# Side-chain swaps in a minibinder against head decoration protein D

The surface that the binder covered on bacteriophage lambda head decoration protein D, here a sequence from Pseudovibrio, consisted mostly of loops. Exposed leucines and valines lay between a tryptophan-bearing stretch near the N-terminus and an acidic patch. The binder, a helical protein of 66 residues, met this surface mainly with its second and third helices.

All structures and outcomes here were computed from predicted complexes and their interfaces, not measured.

Target sequence: MSEKMRARDWSFLLSEASGNRSRESITMASGNSVVLAGTVIGEVTATEKFKPSPATGSDGSQVAKAILGQTVDTSGGDVDAVIVRRDAEVKKDLIVFDDSVNDDTKRAAKFEQLAASGVIVR

Starting binder: GMSLKEMLDEIERLLEELLRKGKISENKREQFLANARAVAEAADEEDEEFSYAEMANYIDVFRAAA

In silico complex, binder last:
Amino acid sequence: MSEKMRARDWSFLLSEASGNRSRESITMASGNSVVLAGTVIGEVTATEKFKPSPATGSDGSQVAKAILGQTVDTSGGDVDAVIVRRDAEVKKDLIVFDDSVNDDTKRAAKFEQLAASGVIVR
Amino acid sequence: GMSLKEMLDEIERLLEELLRKGKISENKREQFLANARAVAEAADEEDEEFSYAEMANYIDVFRAAA
């Protein structure tokens, strides 16, 4: 591991509030296979667990809230993870959308939802 | 150590393995790979030294997930 870097910045992360206030520890819900770093995620209201944010739905996760910091495999159960939850800017070219978010209109909606959480896609 | 190009090749191999095992969709594989290639192209403009550490971390996590 060369150099440097400590609070190792994720490649998608352009800026964040000092003291890692932008980050949060959460649970990724089981049954969502491998979720890649950079994935746009939302919170299931009833369980407070996160999953890839679908274009539509009714459990709450359809509202994008955060970006997953590192790739996790949820096939074996719930997985604790660190996310970018607030007060940050992220690279548009390095975020990943759920398969259902498959056109520019749906992606723009995710950008607006993330902006409401304080996560700005650039 | 590995060059950035060699790391991209390994990431591509691992993403293909994850796809073959049904752990990710083709769409997610394509998105991540396109994104990683964009980062590598930017690094040729002389400023992405964190790319080595981050690419190595992706490789480690993908190997564990595969």
């Amino acid at each position: 591991m060369s150099e440097k870097m400590r609070a190792r910045d994720w490649s998608f992360l352009l800026s964040e509030a000092s003291g890692n206030r932008s980050r949060e520890s959460i649970t990724m819900a089981s049954g969502n296979s491998v979720v890649l770093a950079g994935t746009v995620i939302g919170e299931v209201t009833a369980t407070e667990k996160f999953k890839p944010s679908p274009a539509t739905g009714s459990d709450g996760s359809q509202v994008a809230k955060a970006i997953l910091g590192q790739t996790v495999d949820t096939s074996g159960g719930d997985v604790d993870a660190v996310i970018v939850r607030r007060d940050a800017e992220v690279k548009k070219d390095l975020i990943v959308f759920d398969d259902s978010v498959n056109d520019d209109t749906k992606r723009a909606a995710k950008f607006e939802q993330l902006a409401a959480s304080g996560v700005i896609v650039r | 150590g590995m060059s950035l190009k060699e790391m991209l090749d390994e990431i591509e191999r691992l993403l293909e393995e994850l796809l073959r095992k049904g752990k990710i969709s083709e769409n997610k594989r394509e998105q991540f790979l396109a994104n990683a290639r964009a980062v590598a192209e930017a690094a040729d403009e002389e400023d992405e030294e964190f790319s080595y550490a981050e690419m190595a971390n992706y490789i480690d996590v993908f190997r564990a997930a595969a």

Each step made swaps in the template, the best binder so far, and was compared with it. Swaps always refer to binder residues.

## Step 1: A42I

A42, on helix 2, had no steady contact with the target. With isoleucine there, the modelled interaction became weaker, and the swap was dropped. No reliable pose emerged, so contacts could not explain the loss.

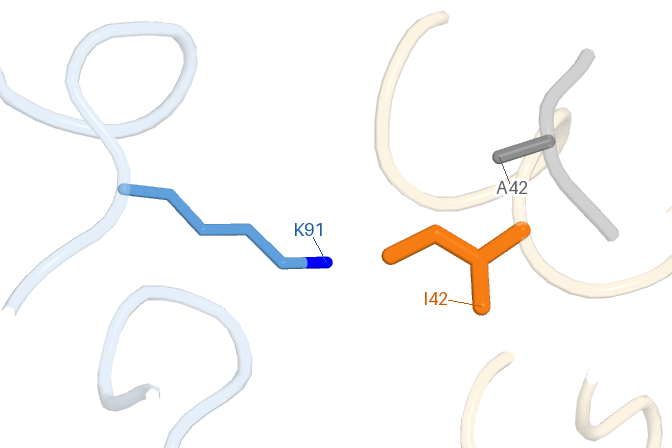
A42I overlaid on the template's pose near target K91, with the old side chain gray, the new one orange and target residues blue. In every panel, a dashed line is a polar contact in that particular model; the text goes by what most predictions agree on, which may be fewer bonds.

## Step 2: N57D

N57, on helix 3, also lacked a steady partner. Aspartate made the modelled interaction much stronger, and this variant became the template.

D57 itself only grazed target Q70. Elsewhere, binder K23 gained a backbone hydrogen bond to target S33, binder K28 traded its salt bridge with target D99 for contact with D98, and binder A65 settled against target D73. The new charge may have helped indirectly, by altering how the binder sat.

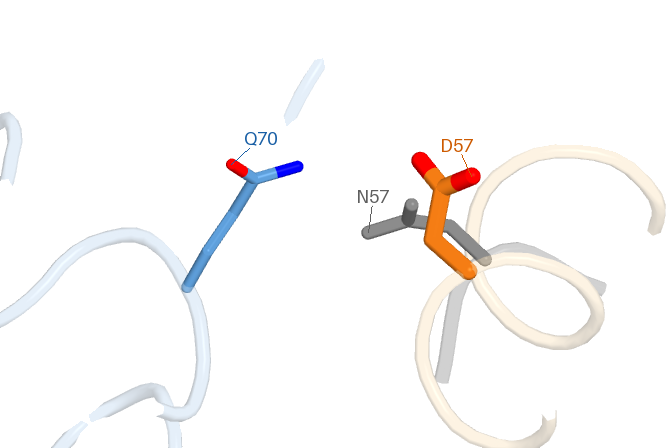
N57D beside target Q70.

## Step 3: S25H, N35A and E54T

Binder S25, in a loop, hydrogen-bonded to target D99. N35 on helix 2 packed against target L94 and bonded to its backbone, while E54 on helix 3 lay against target W10 and S11, bonding to the latter. The modelled interaction weakened, and the template stayed.

The pose shifted. H25 had no steady partner, A35 only brushed target L36 and V96, and T54 kept just a hydrogen bond to S11. The shorter side chains probably cost packing, though no swap was isolated.

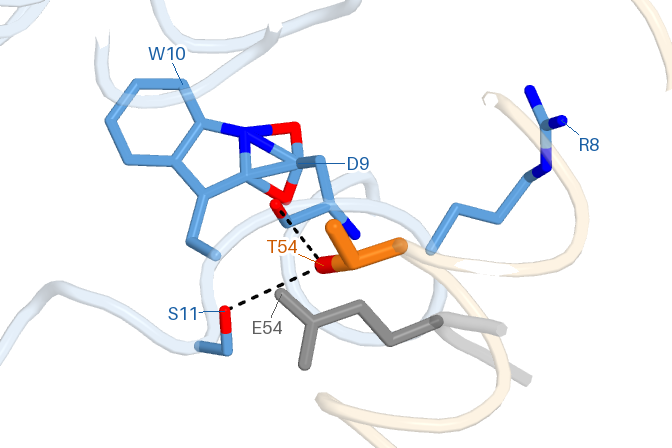
E54T with target R8, D9, W10 and S11.

## Step 4: L15D, F50M and A65W

L15 on helix 1 grazed target L36. On helix 3, F50 rested on target D9, W10 and S11, and A65 on target D73. The result was a far weaker modelled interaction, with no trustworthy pose, and the set was discarded. Charge in place of leucine, loss of a ring or tryptophan's bulk could each have contributed.

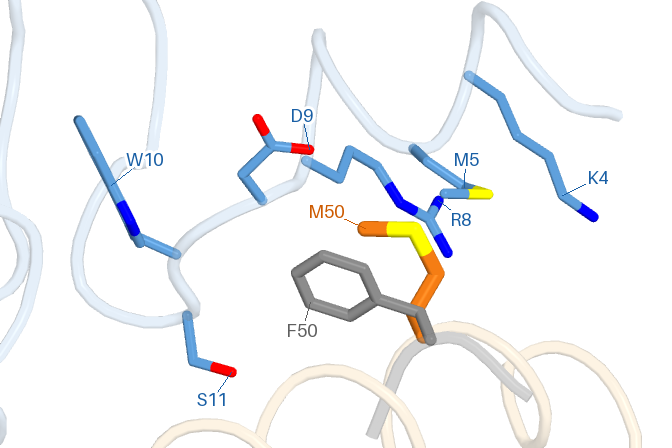
F50M overlaid on the template's pose, with target K4, M5 and R8 to S11.

## Step 5: F50M

This time the F50 ring, lying across target D9 to S11, was replaced alone. The modelled interaction weakened sharply, so phenylalanine stayed.

M50 hardly reached target D9, and binder K28 lost its salt bridge with target D98. Flexible methionine apparently settled poorly against this loop.

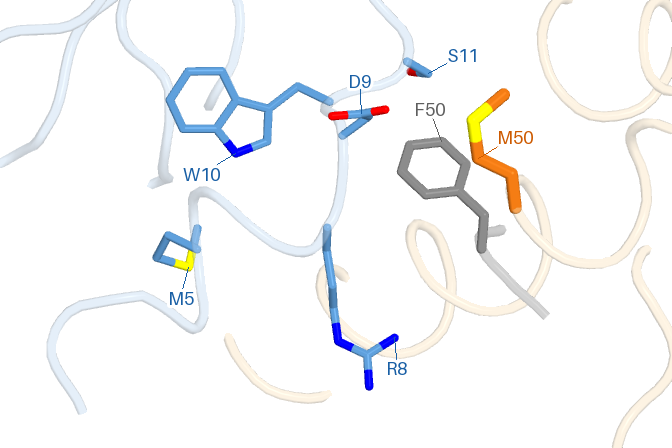
F50M with target M5 and R8 to S11.

## Step 6: I24T, F32Y and Y58I

The binder's loop residue I24 packed against target V34, F32 on helix 2 against target L36, and Y58 on helix 3 skimmed target A37. Together the swaps left the modelled interaction much weaker and were not kept.

Y32 bonded to the backbone of target V34 and L36 and packed against L36 and V96, and I58 also met L36. However, T24 lost its partner, and binder K23 let go of target S33, V34 and D73. Polar threonine may have loosened the loop, outweighing the new bonds.

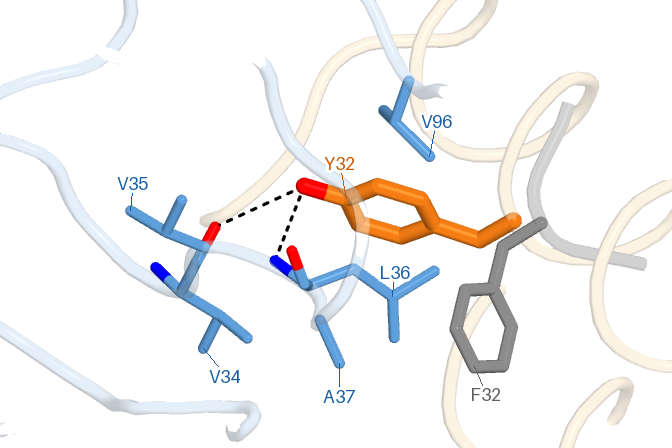
F32Y with target V34 to A37 and V96.

## Step 7: E49G and F62V

On helix 3, E49 had no steady partner, while F62 covered target L36 and T71. A large drop in the modelled interaction followed, and the template stood. The pose was uncertain, but glycine tends to destabilize helices, and valine may have been too short to replace the ring.

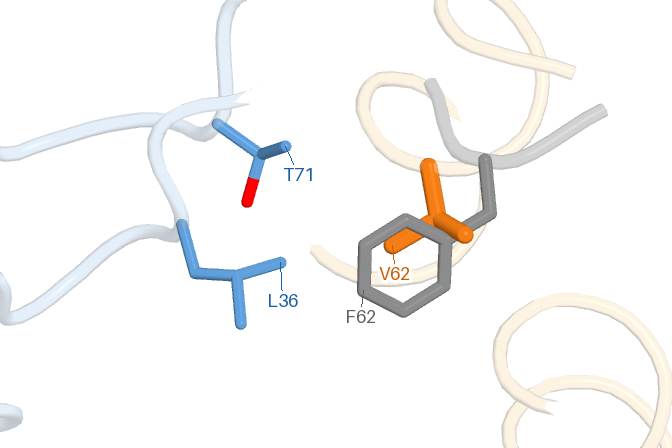
F62V with target L36 and T71.

## Step 8: F32Y, N35Q and D57V

Binder F32 leaned on target L36, N35 bonded to the backbone of target L94, and D57 grazed target Q70. This combination was set aside because the modelled interaction grew far weaker. No dependable pose was found, though removing the aspartate that helped in step 2 was a plausible cause.

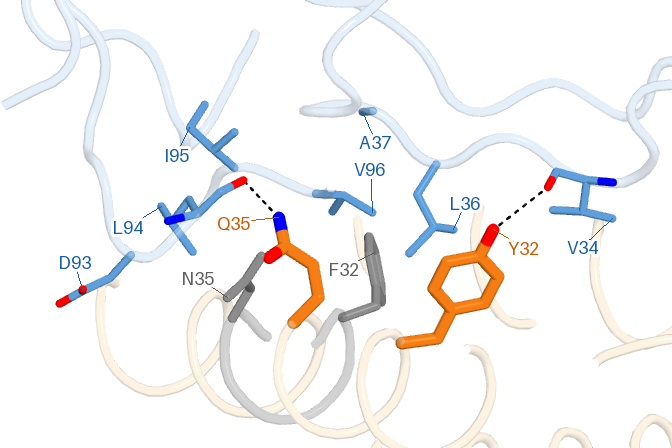
N35Q and F32Y with target V34, L36, A37 and D93 to V96.

## Step 9: F50A and E54F

Binder F50 and E54 both lay against the target's W10 loop, where E54 hydrogen-bonded to S11. The modelled interaction fell steeply, and neither swap was kept. The placement was unreliable, but alanine offers little surface, and a phenylalanine side chain could not have reproduced the glutamate's bonds.

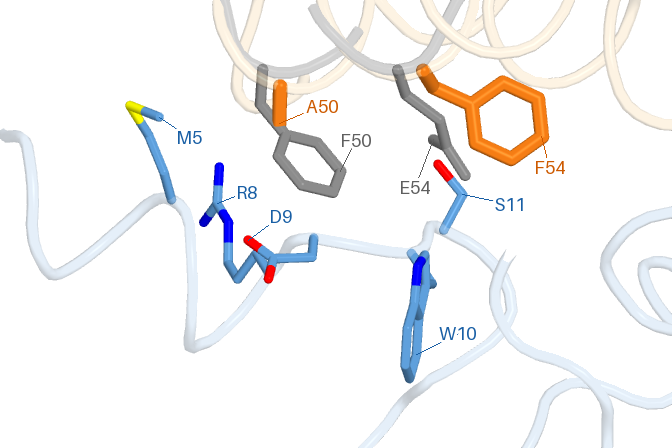
E54F and F50A overlaid on the template's pose, with target M5 and R8 to S11.

## Step 10: F32I and Y58H

Binder F32 packed against target L36, and Y58 lightly touched target A37. With both replaced, the modelled interaction was much weaker, leaving the template unchanged. No convincing pose formed. Branched isoleucine may have fitted L36 less well than a flat ring, but its effect could not be separated from the histidine's.

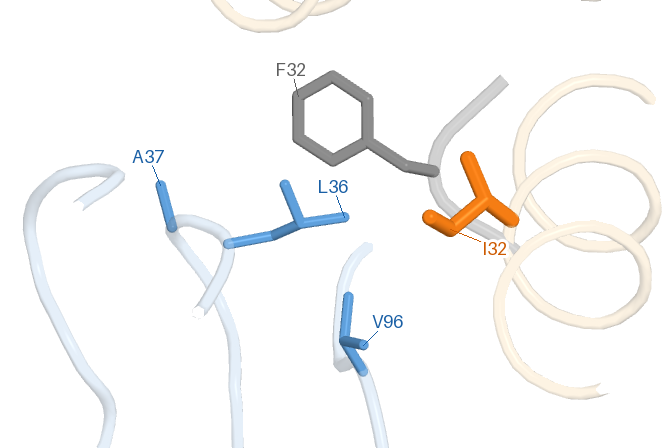
F32I with target L36, A37 and V96.

## Step 11: Q31M, E54M and Y58K

Q31 on helix 2 packed against target V96 and bonded to the backbone of F97. Binder E54 bonded to target S11, and Y58 skimmed target A37. The swaps greatly weakened the modelled interaction and were dropped. Although the pose was in doubt, methionine is a poor hydrogen bonder and probably could replace neither Q31 nor E54.

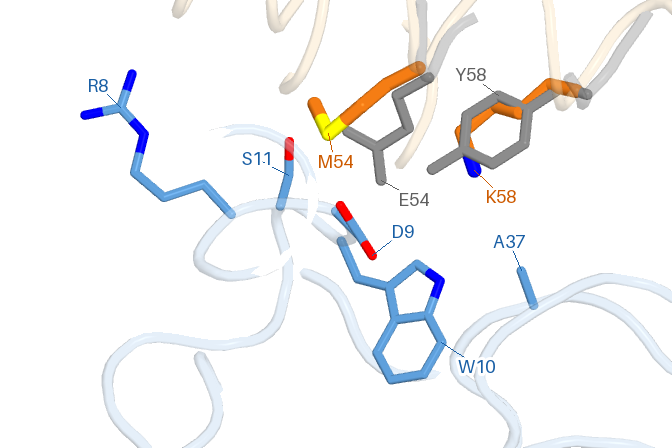
E54M and Y58K overlaid on the template's pose, with target R8 to S11 and A37.

## Step 12: K28F

K28, on helix 2, formed a salt bridge with target D98. Phenylalanine made the modelled interaction far weaker, so lysine remained. The variant could not be placed confidently, but a bulky nonpolar ring likely suited the acidic patch poorly.

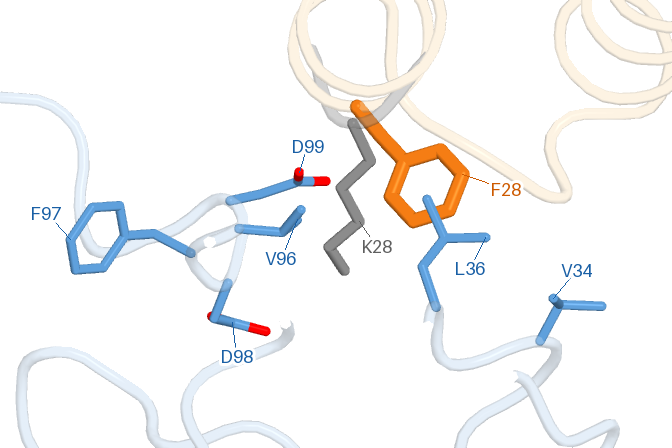
K28F with target V34, L36 and V96 to D99.

## Step 13: Q31R and D47E

Binder Q31 engaged target V96 and the F97 backbone, while the loop residue D47 had no steady partner. The modelled interaction dropped markedly, with no reliable pose, and the pair was rejected. Arginine may have been too long for the glutamine's site, although D47E could also have mattered.

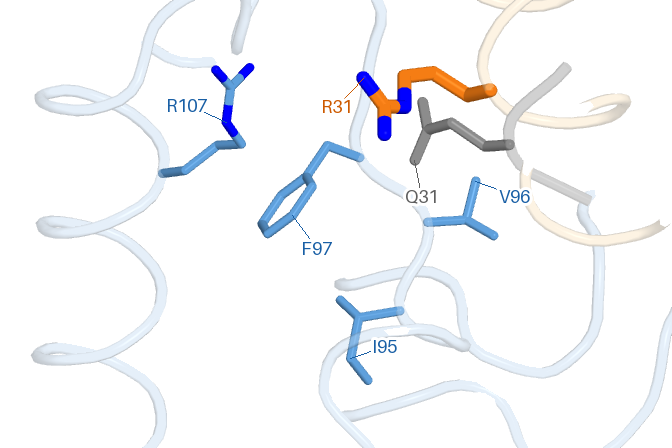
Q31R with target I95, V96, F97 and R107.

## Step 14: L19A and F32Y

L19 on helix 1 made no steady target contact, and binder F32 rested on target L36. The modelled interaction came out much stronger, giving a new template.

Y32 hydrogen-bonded to the backbone of target V34 and packed against V34, L36 and V96, while A19 had no partner. Binder K28 regained its salt bridge with target D99, though K23 again lost contacts. Tyrosine plausibly suited a greasy patch edged by exposed backbone. Yet it had also appeared in the much weaker variants of steps 6 and 8, so the gain belonged to the pair.

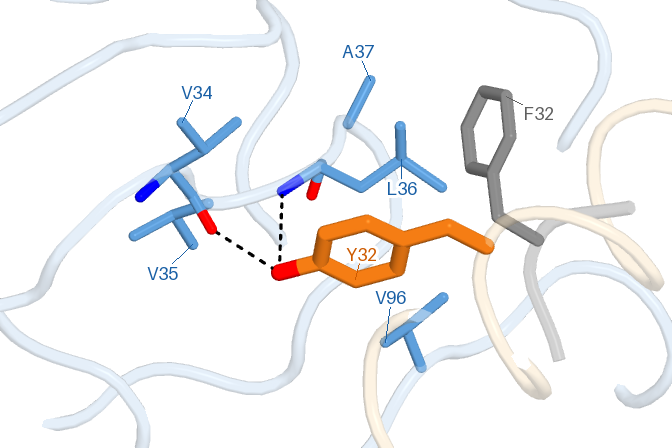
F32Y with target V34 to A37 and V96.

## Step 15: S25H, K28H and F62L

Binder S25 and K28 both held target D99, and F62 now packed against target V34 and L36. These swaps produced a far weaker modelled interaction and were not adopted. The pose was doubtful, but mostly neutral histidines may have gripped the aspartate poorly, and leucine offered less surface than the ring.

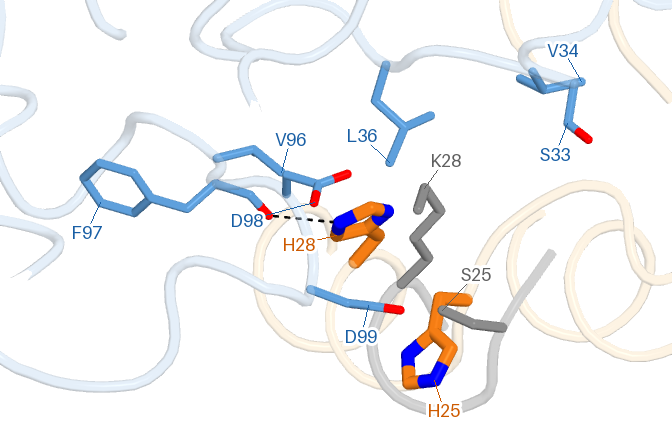
K28H and S25H with target S33, V34, L36 and V96 to D99.

## Step 16: N35V, F50L and M55L

Binder N35 touched target L36 and bonded to the L94 backbone, F50 covered target R8 to S11, and M55 on helix 3 had no steady partner. The modelled interaction strengthened, and all three swaps entered the template.

V35 gave up the hydrogen bond but packed against both target leucines, L36 and L94. L50 kept contact with target R8 to W10, and L55 had no steady contact. Valine between leucines was a plausible source of the gain, though it was never tested alone.

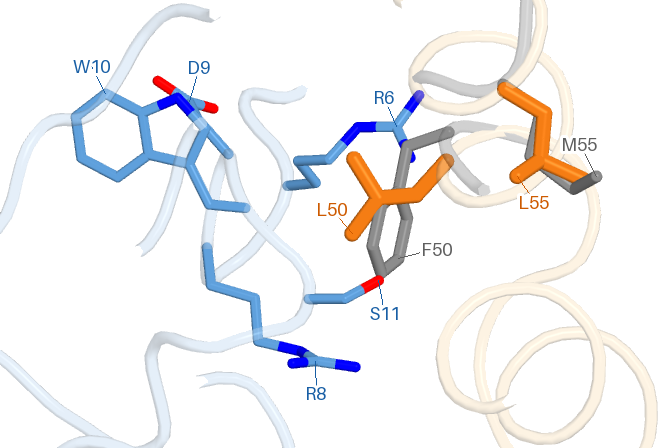
F50L and M55L with target R6 and R8 to S11.

## Step 17: K28Q, A38V and L50N

Binder K28 paired with target D99, A38 on helix 2 brushed target L94, and L50 lay on target R8 to W10. The modelled interaction hardly changed, so the template was retained.

Q28 hydrogen-bonded to target S33, V38 packed against target L94, and N50 bonded to the backbone of target D9. These contacts may have offset the lost salt bridge and leucine packing.

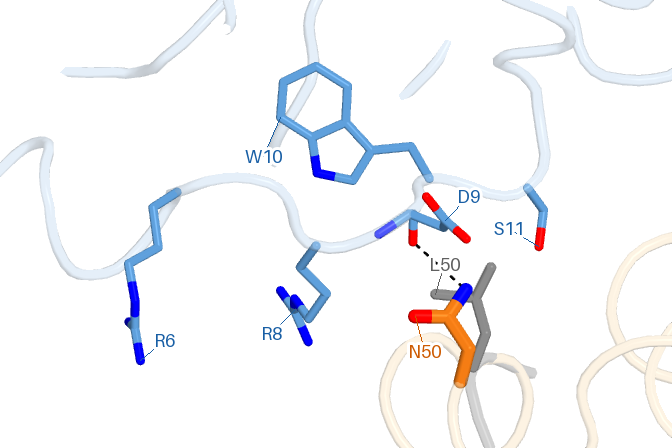
L50N with target R6 and R8 to S11.

## Step 18: Y58I

Binder Y58 now packed against target L36. Isoleucine left the modelled interaction about level and was not carried forward.

I58 met the same leucine, and binder V61 gained contact with target V72. Nonpolar packing, with or without a ring, seemed sufficient here.

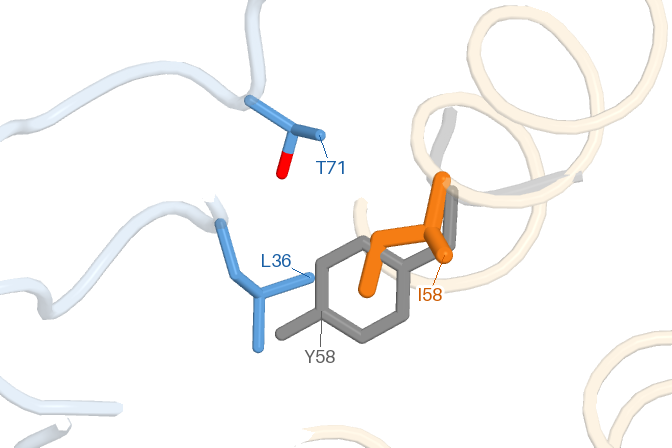
Y58I with target L36 and T71.

## Step 19: Y32L, E46K and S51I

Binder Y32 bonded to the backbone of target V34 and L36, E46 on helix 2 formed a salt bridge with target K91, and S51 on helix 3 grazed target S11. The modelled interaction ended up weaker, and the template held.

The pose shifted. L32 packed against target L36 and V96 without the hydrogen bonds, K46 paired with target D9 instead, and I51 still only grazed S11. The missing hydroxyl and the reversed charge may both have displaced the binder.

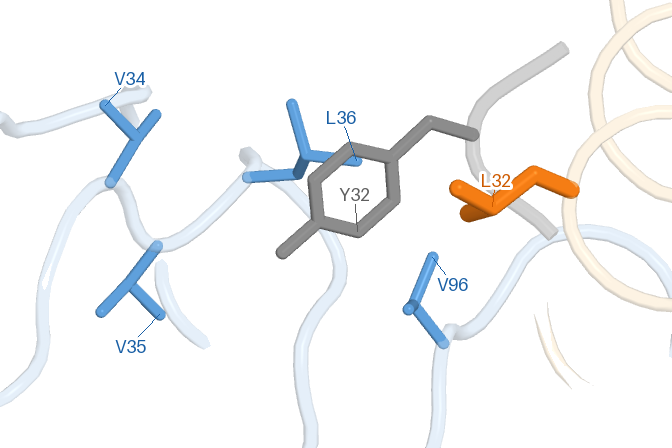
Y32L with target V34, V35, L36 and V96.

## The final design

The best design came from step 16 and carried L19A, F32Y, N35V, F50L, M55L and N57D. Its modelled interaction was far stronger than the starting binder's, and its interface was predicted with confidence.

Final binder: GMSLKEMLDEIERLLEELARKGKISENKREQYLAVARAVAEAADEEDEELSYAELADYIDVFRAAA

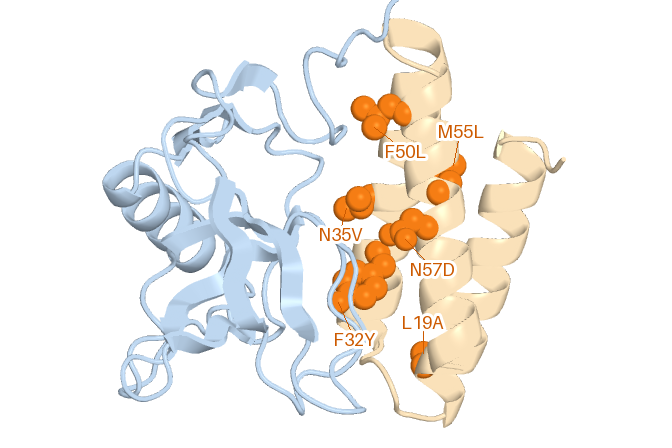
The final complex, with the target pale blue, the binder pale orange and side chains that differ from the start as orange spheres.

## What this target wants from a binder

The predictions favored nonpolar cover over target V34, L36, L94 and V96. The binder supplied it with Y32, whose hydroxyl also reached the target backbone, along with V35, F62 and either tyrosine or isoleucine at position 58.

Around that center, they favored polar partners: binder S25, N27 and K28 at target D99, Q31 at the target's F97 backbone, E46 at target K91 and E54 at target S11. Binder position 50, against the target's W10 loop, accepted phenylalanine, leucine or, alongside other swaps, asparagine. Aspartate at binder position 57 helped despite little direct contact.

The clearest things to avoid were methionine at binder position 50 and phenylalanine at 28, each of which greatly weakened the modelled interaction alone. Replacing Q31, E54 or F62, or removing the ring at 32, also accompanied weaker predictions, though only in combination with other swaps.